# Editing a nanobody against holo-[acyl-carrier-protein] synthase

The target is holo-[acyl-carrier-protein] synthase from Exiguobacterium sp.: MIVGIGVDIVELDRMARSMKQPRFLKRLLTDAEYELSQQYPLPRQIEFVSGRFAAKEAYAKAIGTGIAHGLSWRHIEILPDETGRPVMTAPFVGKIHVSISHSQTYAIAQVILEEEGHHVSS

The starting binder is a nanobody, numbered sequentially along its chain: EVQVVESGGGLVQPGGSLRLSCAASGFSSRYFILVIAWYRQAPGNQHERVAIISRDGYINYRDSVKGRFTISRDNAKNTGYLQMNSLKSEDTAVYYCATALKDINVPTEREVYWGQGTQVTVSS

Structure prediction before any mutation:
């Protein structure tokens, strides 16, 4: 059963400006995400960071709290699997679906949260 | 085989307290518990999340239990706890623990395990 849906869109130029701040990436990204981002040239880095920002915002919208009330950016992690598909890990027990896309100007992400009914019928 | 076992349910009067435990076992040190959550289901209702705690210290509560319930975890024992104070009749339900285990070596893989449930009954 779907229990939450969130979407977020971000401008790459806004993200490029934010990335000039020395602590921005470390506040936004987990250590694993940060190390992965540093393997890319700057244009790809901006796309990567923008996609992660949008995905984390979309997650926060899907759960209904925003990045607030104890939820931080670093509680949410998006890493590629063996096929390169993004996989999100976050403080949610159910299944998390994430998709990320970008153009020359924007990054967009969608998050869908699913919970299975417990197998024991009440 | 991975097992999740709740304990600590029972019959209690309104205003009383109970402490639930959720013990996870049967997995190697290659895995760790990323998330522990408590769900509850009363007859005729859909299950609902009561509280959640992540390894990194994120905690969230359902509004109806905020201030009365406290979730915690002991990572060395692979055990989660739900302290339930000021219990009300509407808290009557079967309480389920869910754990998300993560493989240290495969950071995109996780598995979710559910306990069998423990009955909490709040009645005068």
């Amino acid at each position: 059963m779907i229990v939450g849906i969130g979407v977020d869109i971000v401008e790459l130029d806004r993200m490029a400006r934010s990335m000039k701040q020395p602590r921005f990436l470390k506040r936004l990204l987990t250590d694993a995400e940060y190390e992965l981002s540093q393997q890319y040239p700057l244009p790809r880095q901006i796309e990567f960071v923008s996609g992660r920002f949008a995905a984390k915002e979309a997650y926060a919208k899907a759960i209904g709290t925003g990045i607030a009330h104890g939820l931080s950016w670093r509680h949410i992690e998006i890493l590629p699997d063996e096929t390169g598909r993004p996989v999100m890990t976050a403080p949610f027990v159910g299944k998390i679906h994430v998709s990320i896309s970008h153009s020359q100007t924007y990054a967009i992400a969608q998050v869908i949260l699913e919970e299975e009914g417990h197998h024991v019928s009440s | 085989e991975v097992q999740v076992v709740e304990s600590g349910g029972g019959l209690v009067q309104p205003g009383g307290s109970l402490r639930l435990s959720c013990a996870a076992s049967g997995f190697s040190s290659r895995y760790f518990i990323l998330v522990i959550a408590w769900y509850r289901q009363a007859p005729g209702n859909q299950h609902e999340r009561v509280a959640i705690i992540s390894r990194d210290g994120y905690i969230n509560y359902r509004d109806s239990v905020k201030g009365r319930f406290t979730i915690s975890r002991d990572n060395a024992k692979n055990t989660g706890y739900l302290q339930m104070n000021s219990l009300k009749s509407e808290d009557t339900a079967v309480y389920y623990c869910a754990t998300a285990l993560k493989d240290i070596n495969v950071p995109t893989e996780r598995e979710v395990y559910w306990g069998q449930g423990t009955q909490v009954t709040v009645s005068s």

All structures and binding outcomes here are computed predictions, not measurements.

## R49G + V112L

Does R49G + V112L give better predicted affinity than the working design, for now the starting nanobody?

Prediction: No, far poorer affinity. The binder's framework Arg49 only grazes target Pro91 and Phe92, while Val112 in CDR3 rests on target Val93. With both replaced, the candidate has no reliable modelled pose, so contacts cannot tell us which edit is responsible.

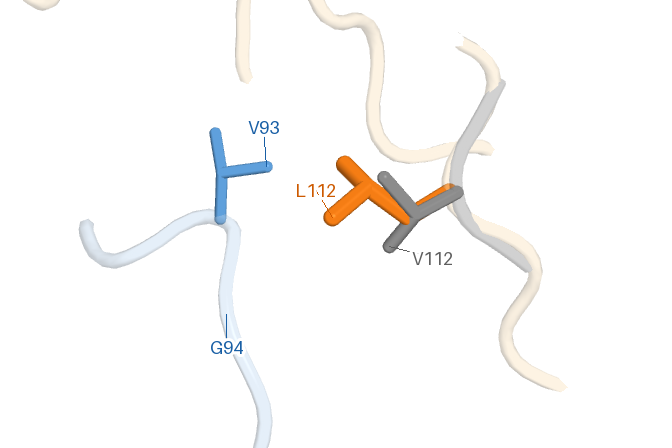
V112L, overlaid on the working design's pose, with the old side chain gray, the new one orange, and target Val93 and Gly94 blue. Here and below, any dashes link polar atoms that lie close in one sampled model; only those that persist from model to model count as bonds in the text.

## S54D

Is the S54D candidate expected to bind more tightly than the working design?

Prediction: No; binding is weaker. In the binder's CDR2, serine and aspartate at position 54 both lie against target Pro91. One possible cost is holding a charged group, which prefers water, beside a nonpolar ring.

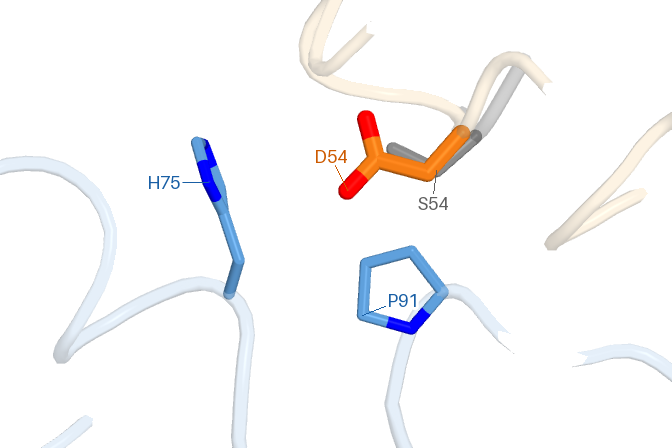
S54D beside target His75 and Pro91.

## K102N + R110Y

Would you expect K102N + R110Y to bind more tightly or more loosely than the working design?

Prediction: Much more loosely. In CDR3, the binder's Lys102 forms a salt bridge with target Glu77, and its Arg110 hydrogen-bonds to the target backbone at Phe92, Val93 and Gly94. The candidate loses both positive charges and cannot be placed with confidence. Probably at least one of these residues is an anchor.

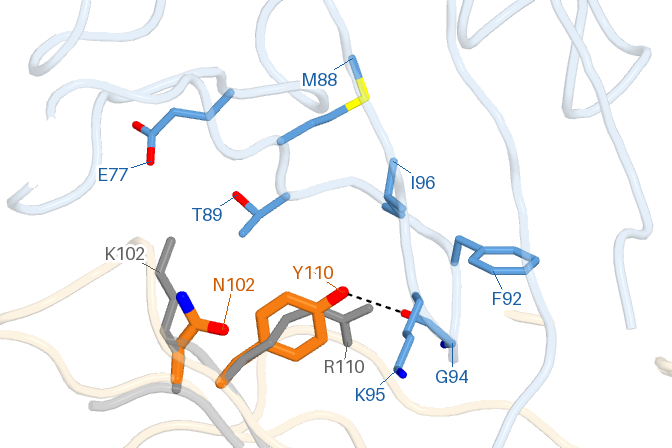
K102N + R110Y with target residues including Glu77, Phe92 and Gly94.

## A100V

Does A100V improve on the working design's predicted affinity?

Prediction: Yes, better affinity. The binder's Ala100, in CDR3, makes no lasting contact, whereas valine reaches target Val93. Binder Tyr39 also gains Val93, and binder Lys102 adds packing and a hydrogen bond to target Thr89, although binder Val35 and His47 leave target Val93 and Gly117, respectively. The extra methyl groups plausibly fill a hydrophobic gap. A100V is carried forward.

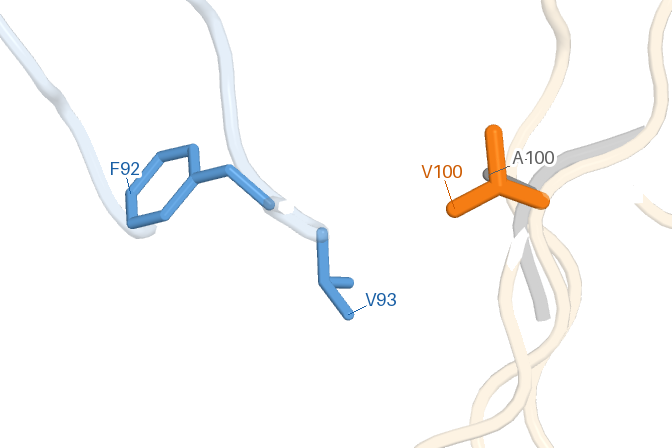
A100V beside target Phe92 and Val93.

## F32Y + K102R + D103N + V106R

Is F32Y + K102R + D103N + V106R predicted to bind more tightly than the working design?

Prediction: Yes, it binds more tightly. In the binder's CDR3, Arg106 forms a salt bridge with target Glu82, where valine had no stable partner. Arg102 keeps the bridge to target Glu77 and the packing against Thr89, but lacks lysine's hydrogen bond to that threonine. Binder Leu34 also settles against Thr89.

Binder positions 32 in CDR1 and 103 in CDR3 have no steady contact before or after. The new charge pair may explain the gain, but it is not tested alone. All four edits are kept.

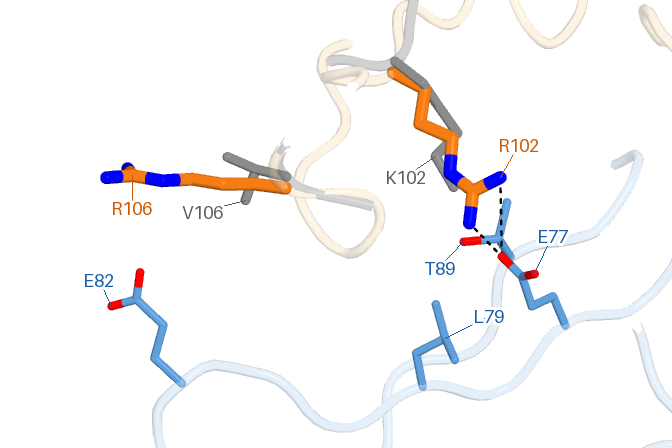
K102R + V106R with target Glu77, Leu79, Glu82 and Thr89.

## I52Q

Would you expect I52Q to tighten or loosen binding relative to the working design?

Prediction: It loosens binding greatly. The binder's Ile52, in CDR2, packs against target Pro91. Glutamine instead hydrogen-bonds to that proline's backbone, while binder Val35 gains contact with Pro91 and binder Tyr58 bonds to target Thr65. These additions apparently cannot replace isoleucine's nonpolar fit, perhaps because a polar group must give up water to bond at an interface.

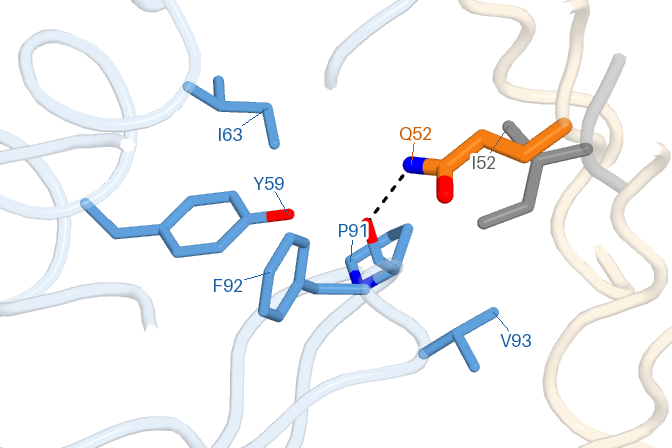
I52Q with target residues including Pro91, Phe92 and Val93.

## V100F + R102L + R106H + P107Y

Does V100F + R102L + R106H + P107Y give better computed affinity than the working design has?

Prediction: No, far poorer affinity. These CDR3 edits remove the salt bridges to target Glu77 and Glu82, and binder Phe100 lacks valine's packing against target Val93, which binder Tyr39 and Ala98 also lose. Binder Tyr107 keeps proline's contact with target Leu79 and adds Val87 and Pro80, including a backbone hydrogen bond to the latter. The losses seem to outweigh such gains, though no single edit can be blamed.

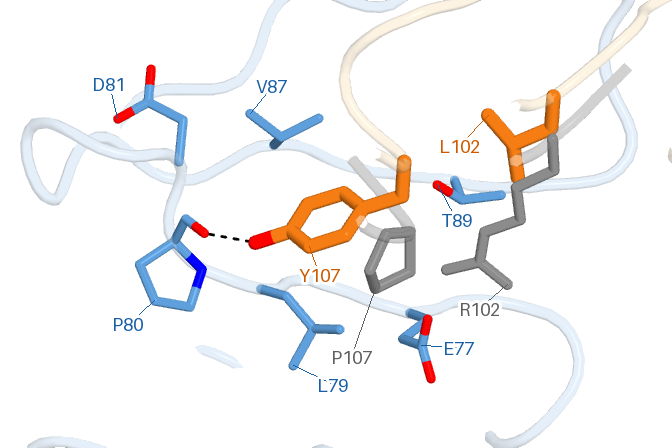
R102L + P107Y with target residues including Glu77, Leu79, Pro80 and Thr89.

## I52W + T108Y

Is I52W + T108Y modelled to bind more tightly than the working design?

Prediction: No; binding is much weaker. The binder's Trp52 still meets target Pro91. In CDR3, Tyr108 retains threonine's contacts with target Asp81 and Val87, loses Leu79 and hydrogen-bonds to Glu82. Binder Arg49 even gains a salt bridge to target Glu115. The contacts do not explain so large a drop, although the bulky rings may fit poorly.

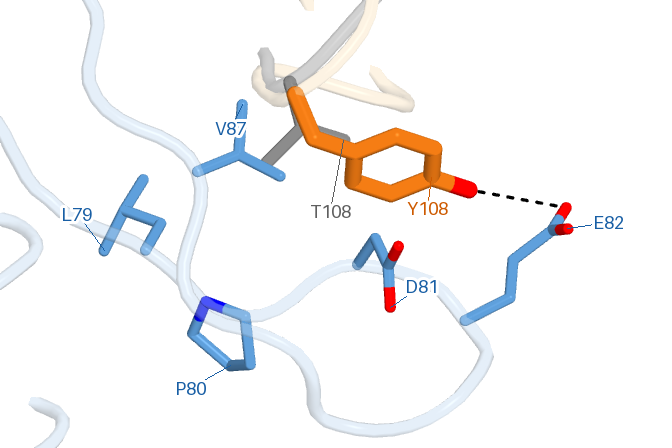
T108Y with target Leu79, Pro80, Asp81, Glu82 and Val87.

## H47N + R49A

Should we expect H47N + R49A to bind more tightly or more loosely than the working design?

Prediction: More loosely. The binder's framework His47 leans on target His119, whereas asparagine only brushes Gly117 and His118. Binder Ala49 loses arginine's faint touch on target Pro91 and Phe92. Reduced framework contact is a plausible cause, with either edit potentially contributing.

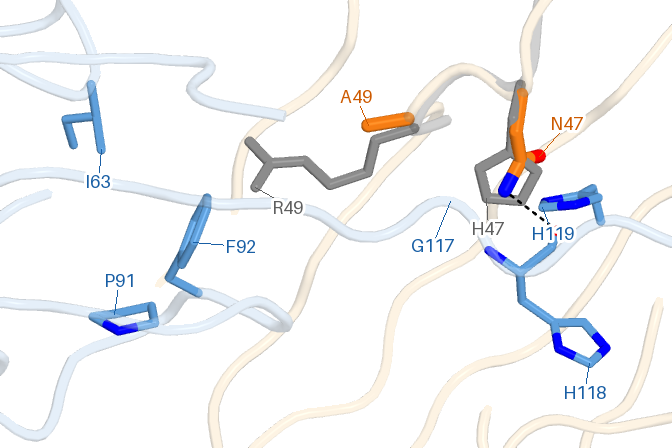
H47N + R49A with target residues including Pro91, Phe92, His118 and His119.

## R49W + V112L

Does R49W + V112L raise predicted affinity above the working design's?

Prediction: No, poorer affinity. Binder Leu112 packs against target Val93, which valine now scarcely reaches, and binder His47 gains target Val120. Tryptophan at framework position 49, however, finds no steady partner. The binder's Arg49 may matter more than its slight contacts suggest, but V112L could also be the cost.

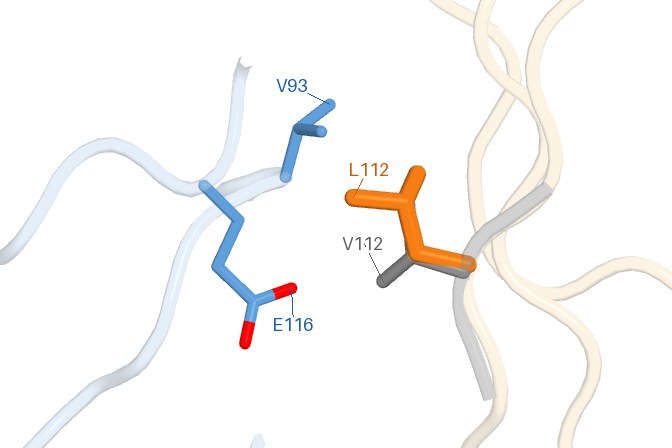
V112L beside target Val93 and Glu116.

## Y31W + L34H

Is Y31W + L34H expected to bind more tightly than the working design?

Prediction: Yes, it binds more tightly. In the binder's CDR1, His34 lies against target Ala90, where leucine met Thr89; position 31 has no lasting contact either way. Binder Val35 gains packing on target Pro91 as binder Ser54 loses it, and binder Asp56 adds a backbone hydrogen bond with target His75. The binder may sit better around this loop, though the edits' contributions cannot be separated. Both are carried forward.

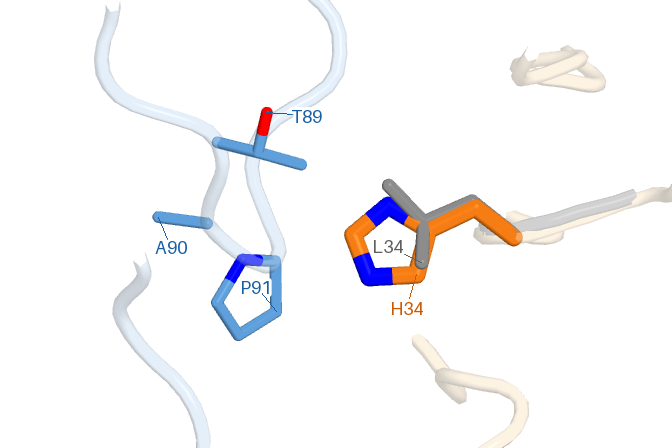
L34H beside target Thr89, Ala90 and Pro91.

## R49Y + V100Y + R110D + V112W

Does R49Y + V100Y + R110D + V112W give better predicted affinity than the working design has?

Prediction: No, far poorer affinity. No dependable pose emerges, so we can reason only from the old contacts. Aspartate cannot donate the hydrogen bonds that binder Arg110 offers the target backbone from Phe92 to Gly94. Large rings at binder positions 49, 100 and 112 might also crowd that same loop.

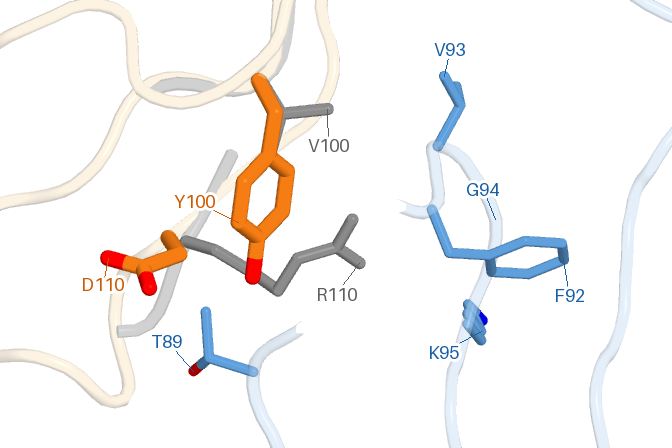
V100Y + R110D, overlaid on the working design's pose, with target residues including Phe92, Val93 and Gly94.

## H47I + I52M

Would you predict tighter or looser binding for H47I + I52M than for the working design?

Prediction: Looser binding. The binder's His47 now packs against and hydrogen-bonds to target His118; isoleucine does neither. Binder Met52 preserves the contact with target Pro91, while binder Tyr39 stops packing against target Glu115. Losing the polar ring is a reasonable explanation, but methionine may share the cost.

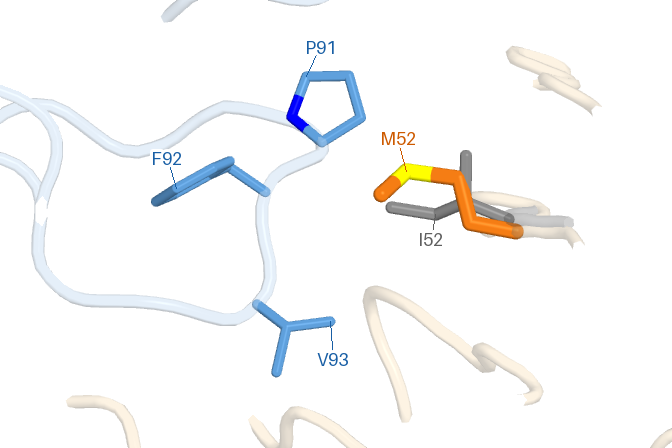
I52M beside target Pro91, Phe92 and Val93.

## H47S + R49L + V100I + V112M

Is H47S + R49L + V100I + V112M computed to bind more tightly than the working design?

Prediction: No; binding is weaker. In the binder's CDR3, Ile100 maintains contact with target Val93 and Met112 gains packing there. In its framework, Ser47 trades target His118 for a hydrogen bond to His119, and Leu49 has no stable partner. Binder Tyr39 also loses its hold on target Glu115, and binder Val35 leaves target Pro91. More bulk around Val93 apparently fails to compensate.

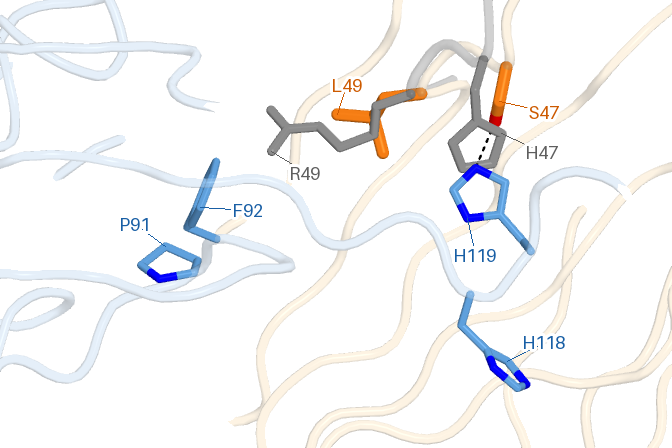
H47S + R49L with target Pro91, Phe92, His118 and His119.

## I52V + S54I

Would you expect I52V + S54I to bind more tightly or more loosely than the working design?

Prediction: More loosely. In the binder's CDR2, Ile54 packs against target His75 and Pro91, where serine only skimmed the proline, but the shorter Val52 hardly reaches Pro91. Binder His34 and Val35 lose target Ala90 and Pro91, and binder Asp56 loses its hydrogen bond with target His75. Shifting bulk from position 52 to 54 may unsettle the neighbouring contacts.

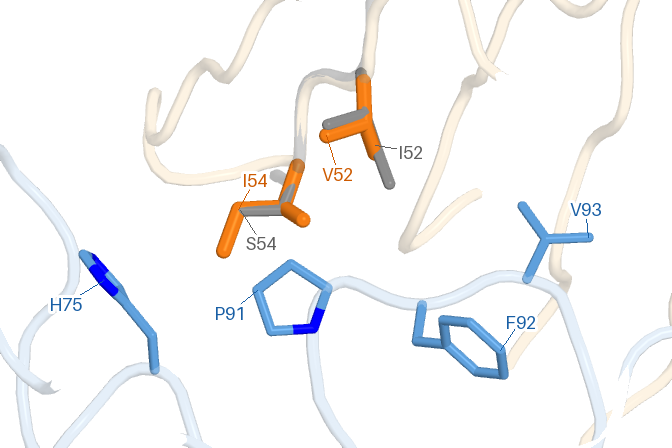
I52V + S54I with target His75, Pro91, Phe92 and Val93.

## The final design and what the target wants

The best design carries Y31W + F32Y + L34H + A100V + K102R + D103N + V106R. It is predicted to bind far better than the starting nanobody, with a confidently modelled interface.

Its sequence is: EVQVVESGGGLVQPGGSLRLSCAASGFSSRWYIHVIAWYRQAPGNQHERVAIISRDGYINYRDSVKGRFTISRDNAKNTGYLQMNSLKSEDTAVYYCATVLRNINRPTEREVYWGQGTQVTVSS

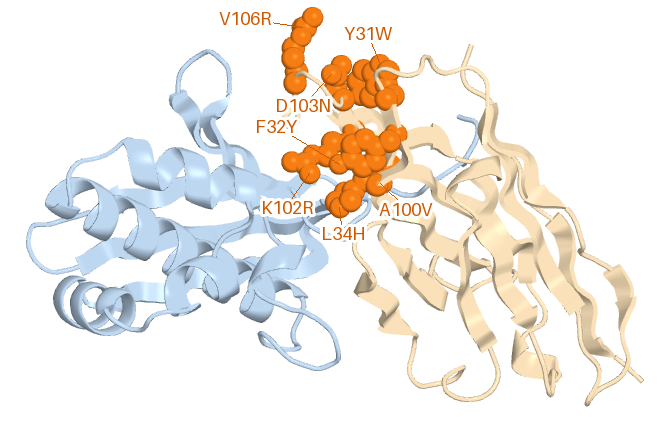
The final complex, with the target pale blue, the binder pale orange and side chains that differ from the start as orange spheres.

The predictions favor moderately sized hydrophobic side chains around the target's Ala90 to Gly94 loop: binder Val35 and Ile52 against Pro91, and binder Ala98 and Val100 against Val93. Single edits support the choices at 52 and 100. Binder His34 covers target Ala90, while binder Arg110 supplies hydrogen bonds to the loop's backbone.

They also favor a positive charge at binder position 102, facing target Glu77. Binder Arg106 belongs to a favorable set of edits, though its bridge to target Glu82 is not among the final contacts. Compact binder Pro107 and Thr108 cover target Leu79. Rings complete the interface: binder Tyr39 at target Glu115, binder His47 and Trp114 at target His118, and binder Tyr58 across target Gly70, Leu71, His75 and Pro91.

The predictions argue against glutamine at binder position 52 and aspartate at 54. Less directly, because the edits come in groups, they discourage large aromatics at 100, removing the positive charge at 102 or 110, and replacing the binder's His47 or Arg49.